User: What surface does the binder cover on this DNA-binding PadR family transcriptional regulator from Actinomycetes?
The target, possibly one domain of the protein, is: MWIDVLLLAKLAERPRHGYELRKQVEESSGRALSNNSLYPALRRFAEAGAVTRTAQQQEGRPPRHVYTITDVGRELLHDLLAELPAELAGDPAEFLARLAGFGRLEPAERLRVLDAREKAVAAQRERLAKLGTGQVGPWSRLVLAEVRRRAEHEQDWLASLRTRAEQVSPELSPEHFPEHFPEEDSR
The starting minibinder is: SFVDRIEKRFKNMSDEEKEEFLKQLYNLLKNYPRFLKNIPRIFEIFKKYGVDPEVFEEFKEKVKELLE

Computed backbone of the complex, before any changes:
Amino acid sequence: MWIDVLLLAKLAERPRHGYELRKQVEESSGRALSNNSLYPALRRFAEAGAVTRTAQQQEGRPPRHVYTITDVGRELLHDLLAELPAELAGDPAEFLARLAGFGRLEPAERLRVLDAREKAVAAQRERLAKLGTGQVGPWSRLVLAEVRRRAEHEQDWLASLRTRAEQVSPELSPEHFPEHFPEEDSR
Amino acid sequence: SFVDRIEKRFKNMSDEEKEEFLKQLYNLLKNYPRFLKNIPRIFEIFKKYGVDPEVFEEFKEKVKELLE
């Protein structure tokens, strides 16, 4: 689950309470995160020894919980980053969460994740190529055309990532990756 | 690999850190069974780097129950 990857990655940076952790995961993923996704994942990590939870007393308010990753949790994070299971490889969120953590992986591990993602995108493109369009309405044809265009773009983008993924850091620096979102740095 | 990374961590741990690590690792194995395939090599690491014999035996018994 992409949520598990991002939660552990944020806790690997420093201890955090749940409110802060939710905010950080939302900011790093660009996706809204519900408490129904966040706290069950944190509970599973605590039960698995991957995270410790401690109560922090607050004046005049109920205690808040601080979460801290353990050494076992850091190894779980690495395992989650290093593999993209076939059943998840079709979900861009699962791939992107792992891509964000490529700095923690060896080049061979990065390439394995890319191979899994590329295989899923190629399979999607094959399915789209086999679809007939004469039985669907014009709005559905518009959707199918856009989905095909996105899959082609995704395949090209993944190919472009492969060269960077093969490199052994520290040669990767800010000038080789965007420092800002393109819309924010459109000058 | 997972096992290679465990070995690197374990090599540098104090006796107290090793005991805590085994407790946390047991909970990981219980909740993430895909790591159970690594048990034979994990046992070799614990044997190689010296875990308290009573702690190691308790860990082995608890893991044996997971494999049943």
């Amino acid at each position: 689950m992409w949520i598990d990857v991002l939660l552990l990655a944020k806790l690997a940076e420093r201890p955090r309470h749940g409110y802060e952790l939710r905010k950080q995961v939302e900011e790093s993923s660009g996706r809204a995160l519900s408490n129904n996704s966040l706290y069950p994942a944190l509970r599973r990590f605590a039960e698995a020894g991957a995270v410790t939870r401690t109560a922090q007393q607050q004046e005049g308010r109920p205690p808040r919980h601080v979460y801290t990753i353990t050494d076992v949790g850091r190894e779980l994070l690495h395992d989650l980053l290093a593999e993209l299971p076939a059943e998840l490889a079709g979900d861009p969120a699962e791939f992107l969460a792992r891509l964000a953590g490529f700095g923690r992986l060896e080049p061979a591990e990065r390439l394995r994740v890319l191979d899994a993602r590329e295989k899923a995108v190629a399979a999607q493109r094959e399915r789209l190529a086999k679809l007939g369009t004469g039985q669907v309405g014009p709005w559905s044809r518009l959707v199918l055309a856009e989905v095909r265009r996105r899959a082609e773009h995704e395949q090209d983008w993944l190919a472009s990532l492969r060269t960077r993924a093969e490199q052994v850091s520290p040669e990767l620096s800010p000038e080789h990756f965007p420092e800002h979102f393109p819309e924010e740095d459109s000058r | 690999s997972f096992v290679d990374r465990i070995e690197k961590r374990f090599k540098n741990m104090s006796d107290e850190e090793k005991e805590e690590f085994l407790k946390q690792l047991y909970n990981l194995l219980k909740n993430y069974p895909r790591f159970l395939k690594n048990i034979p090599r994990i046992f070799e690491i614990f044997k190689k780097y010296g875990v308290d014999p009573e702690v190691f035996e308790e860990f082995k018994e608890k893991v044996k129950e997971l494999l049943e």

Advisor: It covers a mostly helical patch. One target helix presents acidic D71, E75 and D79 alongside nonpolar V72 and L76, with E47 and A48 on a neighboring helix. The structures and binding outcomes here all come from computation, not measurement.

User: What does L25V do, in the binder's second helix?

Advisor: Predicted affinity decreases. Both side chains only graze target V72. Elsewhere, binder R5 loses its hydrogen bond to target H78, while binder R34 gains a salt bridge to target E83. The shorter, branched valine may subtly alter helix packing.

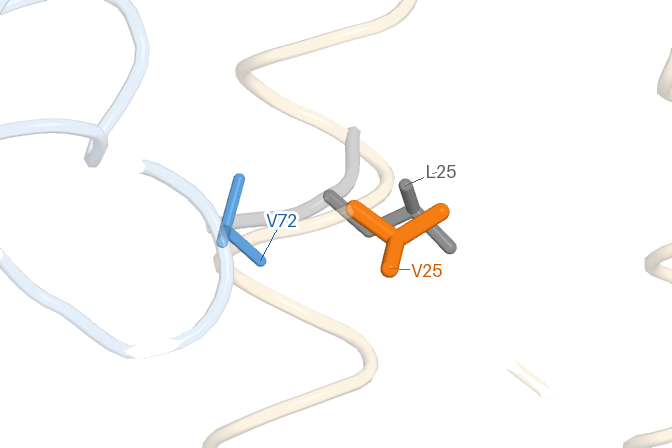
L25V near target V72, with the old side chain gray, the new one orange and the target blue. Each close-up shows one of several predicted models, with close polar atoms joined by dashes; a bond that most other predictions lack is treated as absent in the text.

User: What about R5Q+R9V+N27H on the starting design?

Advisor: The modelled interaction gets much weaker, and the binder cannot be placed reliably. In its first helix, R5 normally forms a salt bridge with target E75, and R9 with D71 and E75. In its second, N27 rests against target A48. Losing both positive charges is a plausible cause, though the histidine may contribute.

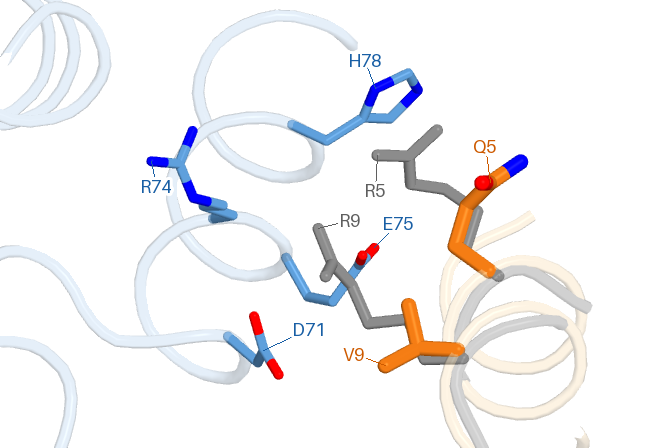
R5Q and R9V laid onto the earlier pose, beside target D71, R74, E75 and H78.

User: And F2Y+R9K+R34A?

Advisor: This design is far less likely to bind, by the model, and its position is uncertain. Binder F2, which lies against target E75, gains a hydroxyl, and alanine cannot keep R34's salt bridge to target D79. Lysine preserves R9's charge but lacks its broad guanidinium group. Any of these could matter.

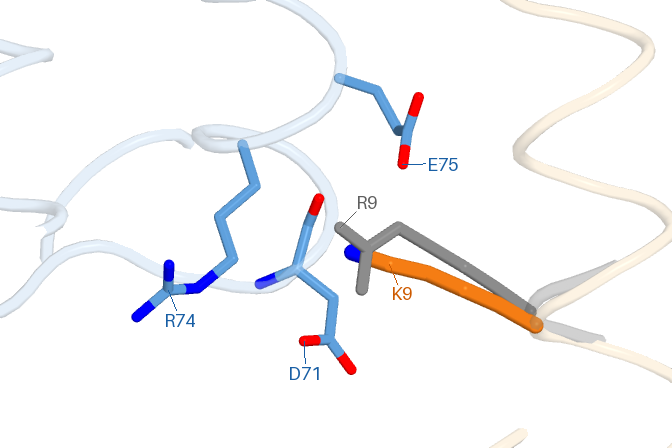
R9K laid onto the earlier pose, beside target D71, R74 and E75.

User: How does R9M+M13N+N27S fare?

Advisor: Predicted affinity falls sharply, with no dependable binding geometry. Methionine is long like binder R9 but cannot pair with the target's acids. Binder M13, a loop residue brushing target D71, turns polar, and N27 shortens beside target A48. I suspect the lost charge, but it is not isolated.

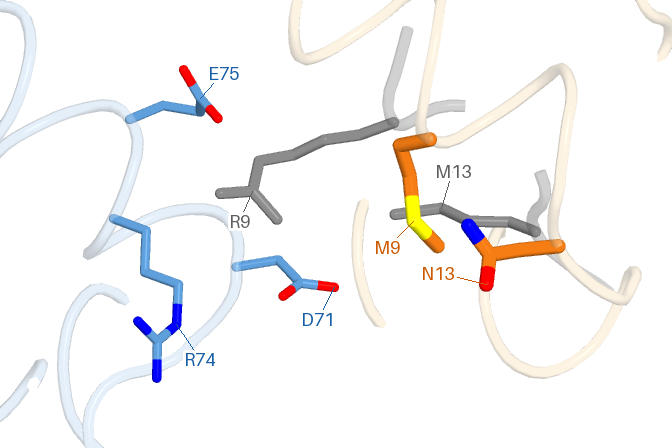
R9M and M13N laid onto the earlier pose, near target D71, R74 and E75.

User: What happens with F21Y?

Advisor: It is computed to be highly unfavorable. F21, in the binder's second helix, sits against target D71 and V72, and with tyrosine no clear arrangement emerges. There may be no room for the hydroxyl, or burying it may be costly.

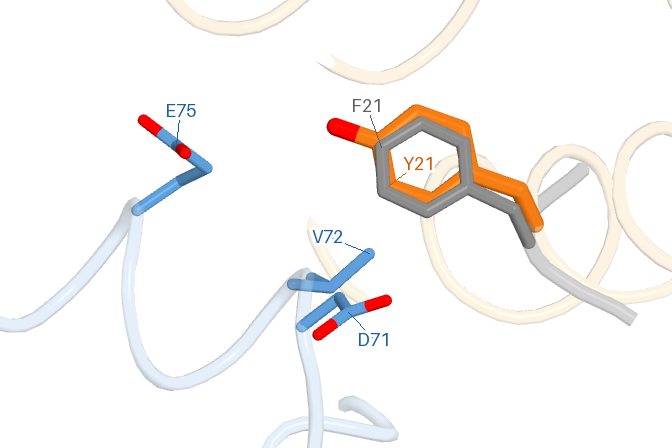
F21Y beside target D71, V72 and E75.

User: And F43L, in the third helix?

Advisor: Predicted affinity increases, making this the best design so far. Neither side chain has a lasting contact with the target, though binder Q24 now reaches target G49. The effect is presumably indirect, perhaps through how the binder's helices settle together.

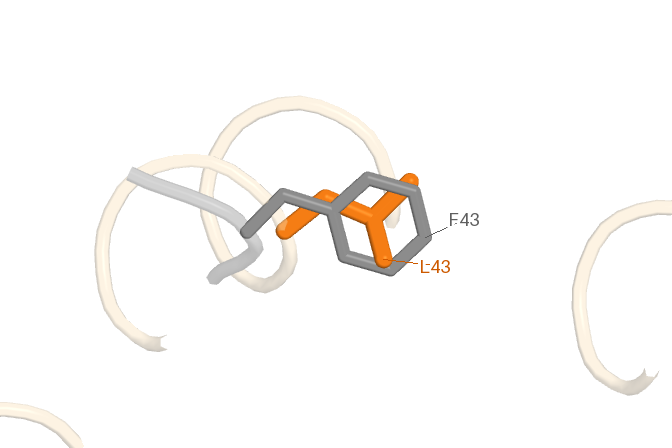
F43L, with no target residue close enough to draw.

User: Keeping F43L, what does N27Y+R34I+F35H do?

Advisor: The modelled interaction weakens greatly, leaving the binder's placement unresolved. Tyrosine adds bulk beside target A48. In the binder's third helix, isoleucine removes R34's salt bridges to target D79 and E83, and histidine is smaller and more polar than F35, which lies against target L76 and D79. Their effects cannot be separated.

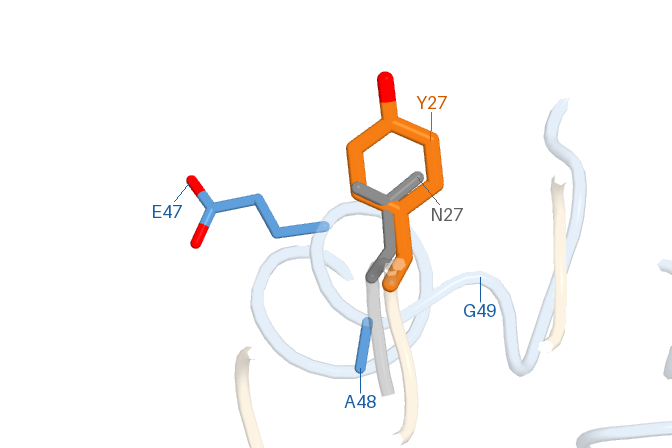
N27Y beside target E47, A48 and G49.

User: What about R9N+F21L+N31S?

Advisor: Predicted affinity drops steeply. The binder shifts, and its positions 9 and 21 no longer hold steady contact around target D71. Binder N31 hydrogen-bonds to the backbone of target E47, whereas serine only skims target R44. Binder N27 takes over that bond, apparently without making up for the losses.

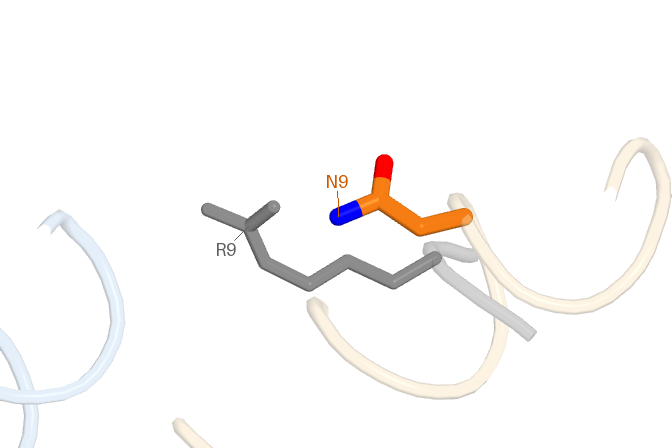
R9N with the old binder laid onto the new pose, and no target residue close enough to draw.

User: How does F35V do?

Advisor: By the model, binding becomes much less likely, and no trustworthy pose remains. Valine is nonpolar but probably too short to cover target L76 and D79 as the binder's ring does. It also suits helices less well.

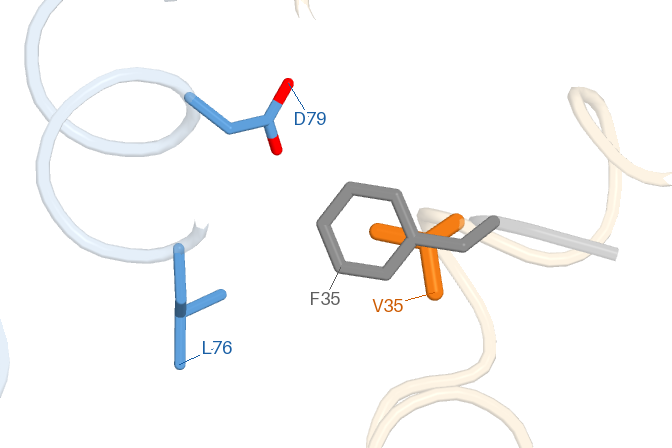
F35V beside target L76 and D79.

User: And Q24N, in the second helix?

Advisor: Predicted affinity rises, so Q24N joins F43L in the best design so far. Glutamine touches target G49, T70 and V72, while asparagine keeps G49 and V72. The shorter amide may fit more neatly, although no new contact explains the gain.

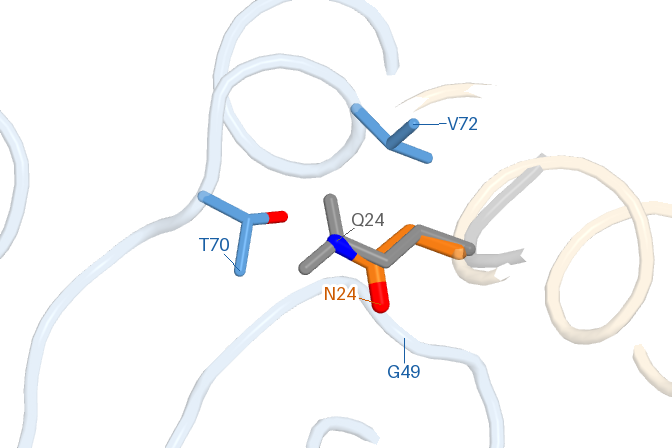
Q24N among target G49, T70 and V72.

User: With those two in place, what does R9T do?

Advisor: It is computed to be strongly unfavorable, and the model cannot settle on a pose. Threonine has neither the reach nor the charge for salt bridges to target D71 and E75. As a lone replacement, it gives direct evidence that binder R9 matters.

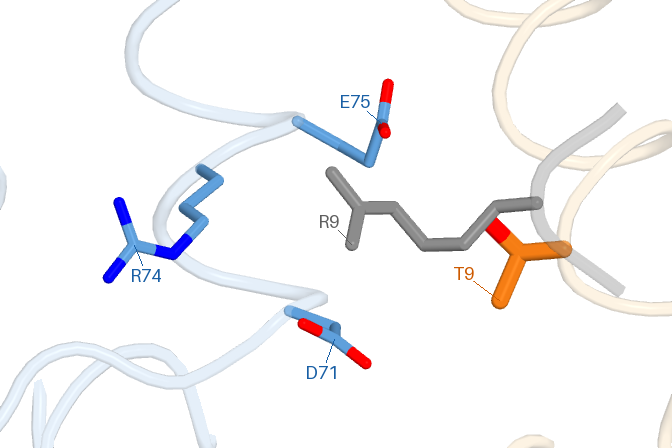
R9T beside target D71, R74 and E75.

User: What about N24S?

Advisor: Predicted affinity decreases greatly. Serine touches target G49 and V72 just as the binder's asparagine does, so the contacts do not explain it. Since asparagine also outdoes glutamine, this spot may need an intermediate size.

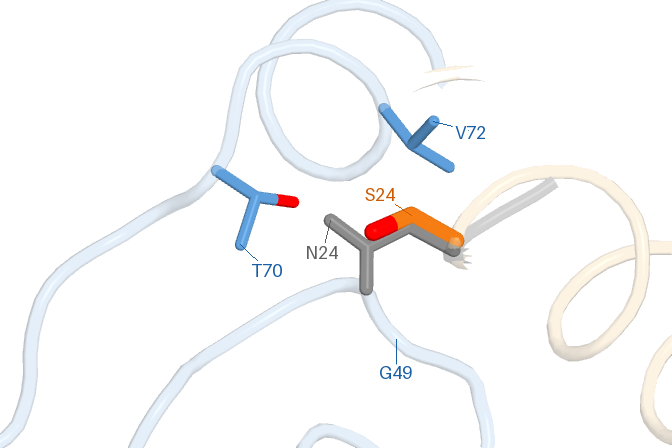
N24S among target G49, T70 and V72.

User: How does L29G+F35Y+V51L fare?

Advisor: The modelled interaction gets far weaker. Binder Y35 keeps phenylalanine's contacts with target L76 and D79 and adds a hydrogen bond to D79. Binder positions 29 and 51 make no sustained target contact before or after. Glycine might destabilize the second helix, but this design cannot establish that.

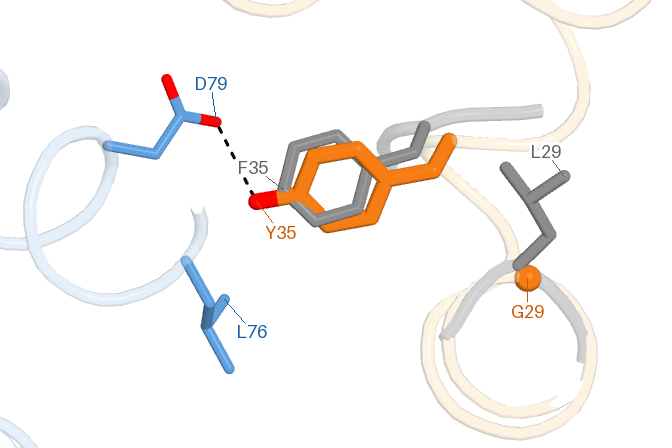
F35Y and L29G, with target L76 and D79.

User: And R5K+R9H+Y32I?

Advisor: Predicted affinity falls a long way, with no reliable placement. Lysine may not reproduce binder R5's bonds to target E75 and H78, and histidine is shorter than R9 and mostly neutral. Isoleucine removes the ring of binder Y32, a loop residue lying against target A48 and L76. All are possible causes.

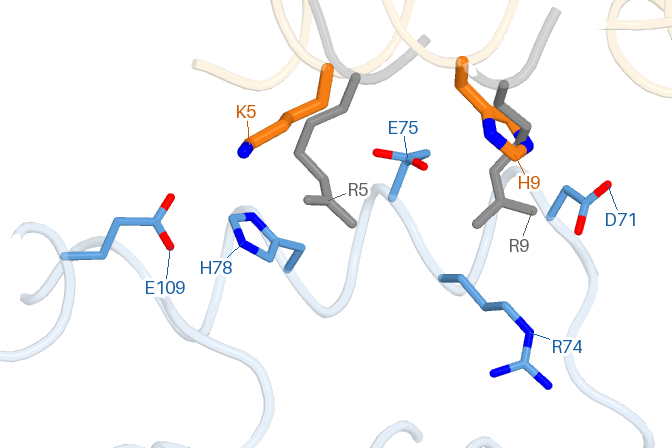
R5K and R9H, with target D71, R74, E75, H78 and E109.

User: What does F35L do?

Advisor: The design is less likely to bind, by the model. Leucine loses the binder's contact with target L76 and only grazes D79. The setback is milder than with valine, suggesting that reach and surface area count here.

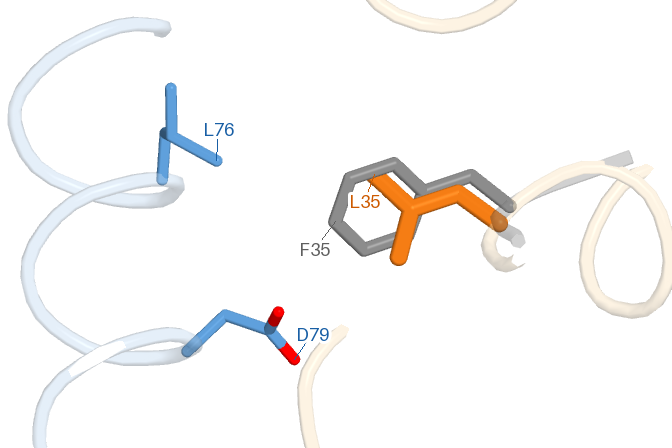
F35L beside target L76 and D79.

User: What about K8R+F35Y+E65K?

Advisor: Predicted affinity increases, and all three are carried into the best design so far. Binder Y35 rests on target L76 and hydrogen-bonds to D79. That aspartate also gains a salt bridge from binder R5 while losing the one from R34, and binder N24 reaches target T70.

Binder positions 8 and 65 form no steady target contacts, though E65K adds positive charge that may suit this acidic patch. No replacement earns the credit alone, but the earlier setback involving F35Y now seems more likely due to L29G or V51L.

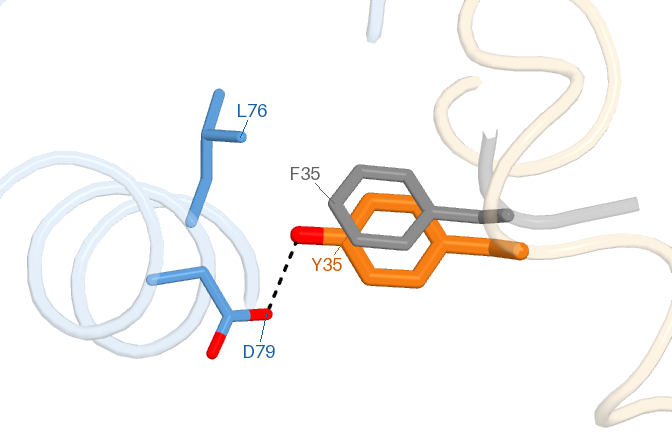
F35Y beside target L76 and D79.

User: On that design, how does F2H do?

Advisor: It is computed to be very unfavorable. In the binder's first helix, histidine hydrogen-bonds to target E75 and H78, where phenylalanine simply lies against E75. However, the binder shifts, and its R5 loses both the packing against E75 and the salt bridge to target D79, which binder R34 regains. The new bonds may come at the expense of a better overall fit.

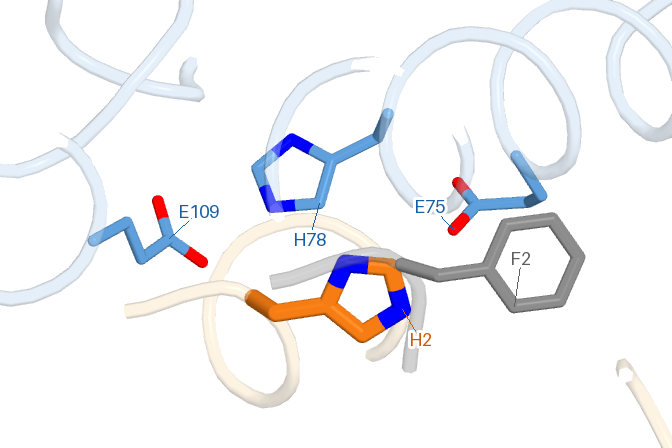
F2H with the old binder laid onto the new pose, near target E75, H78 and E109.

User: Which design is best overall?

Advisor: The one with K8R+Q24N+F35Y+F43L+E65K. Its predicted affinity is far above that of the start, and its interface is modelled with confidence.
Its sequence is: SFVDRIERRFKNMSDEEKEEFLKNLYNLLKNYPRYLKNIPRILEIFKKYGVDPEVFEEFKEKVKKLLE

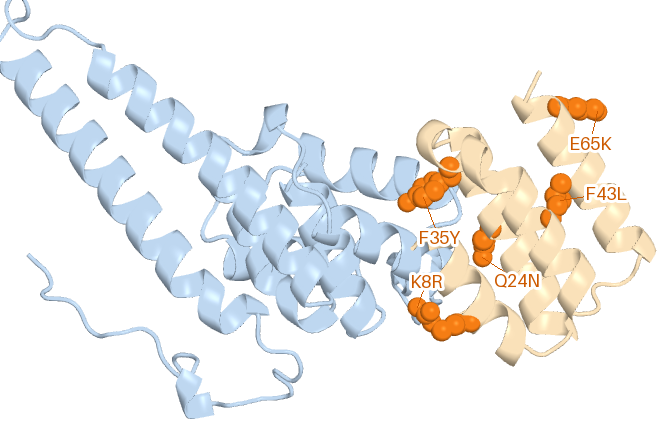
The final complex, with the target pale blue, the binder pale orange and side chains that differ from the start as orange spheres.

User: So what does this target want from a binder?

Advisor: The predictions favor long, positive side chains facing its acids: binder R9 at target D71 and E75, R5 at E75 and D79, and R34 at E83. The evidence is firmest for R9, since every design replacing it does much worse.

They also favor nonpolar cover along that target helix, with binder F2 and I6 against E75, F21 against D71 and V72, and L28 and Y32 around L76. Binder position 35 does best with phenylalanine or tyrosine over target L76, and position 24 with asparagine beside target G49 and V72. At the edge, binder L28 and N31 hydrogen-bond to the backbone of target A48 and E47, respectively. Behind the interface, leucine is preferred at binder positions 25 and 43.

The predictions argue against tyrosine at binder position 21, histidine at 2, serine at 24, and valine or leucine at 35. An added hydrogen bond does not ensure a stronger modelled interaction, particularly when it comes with a shift of the whole binder.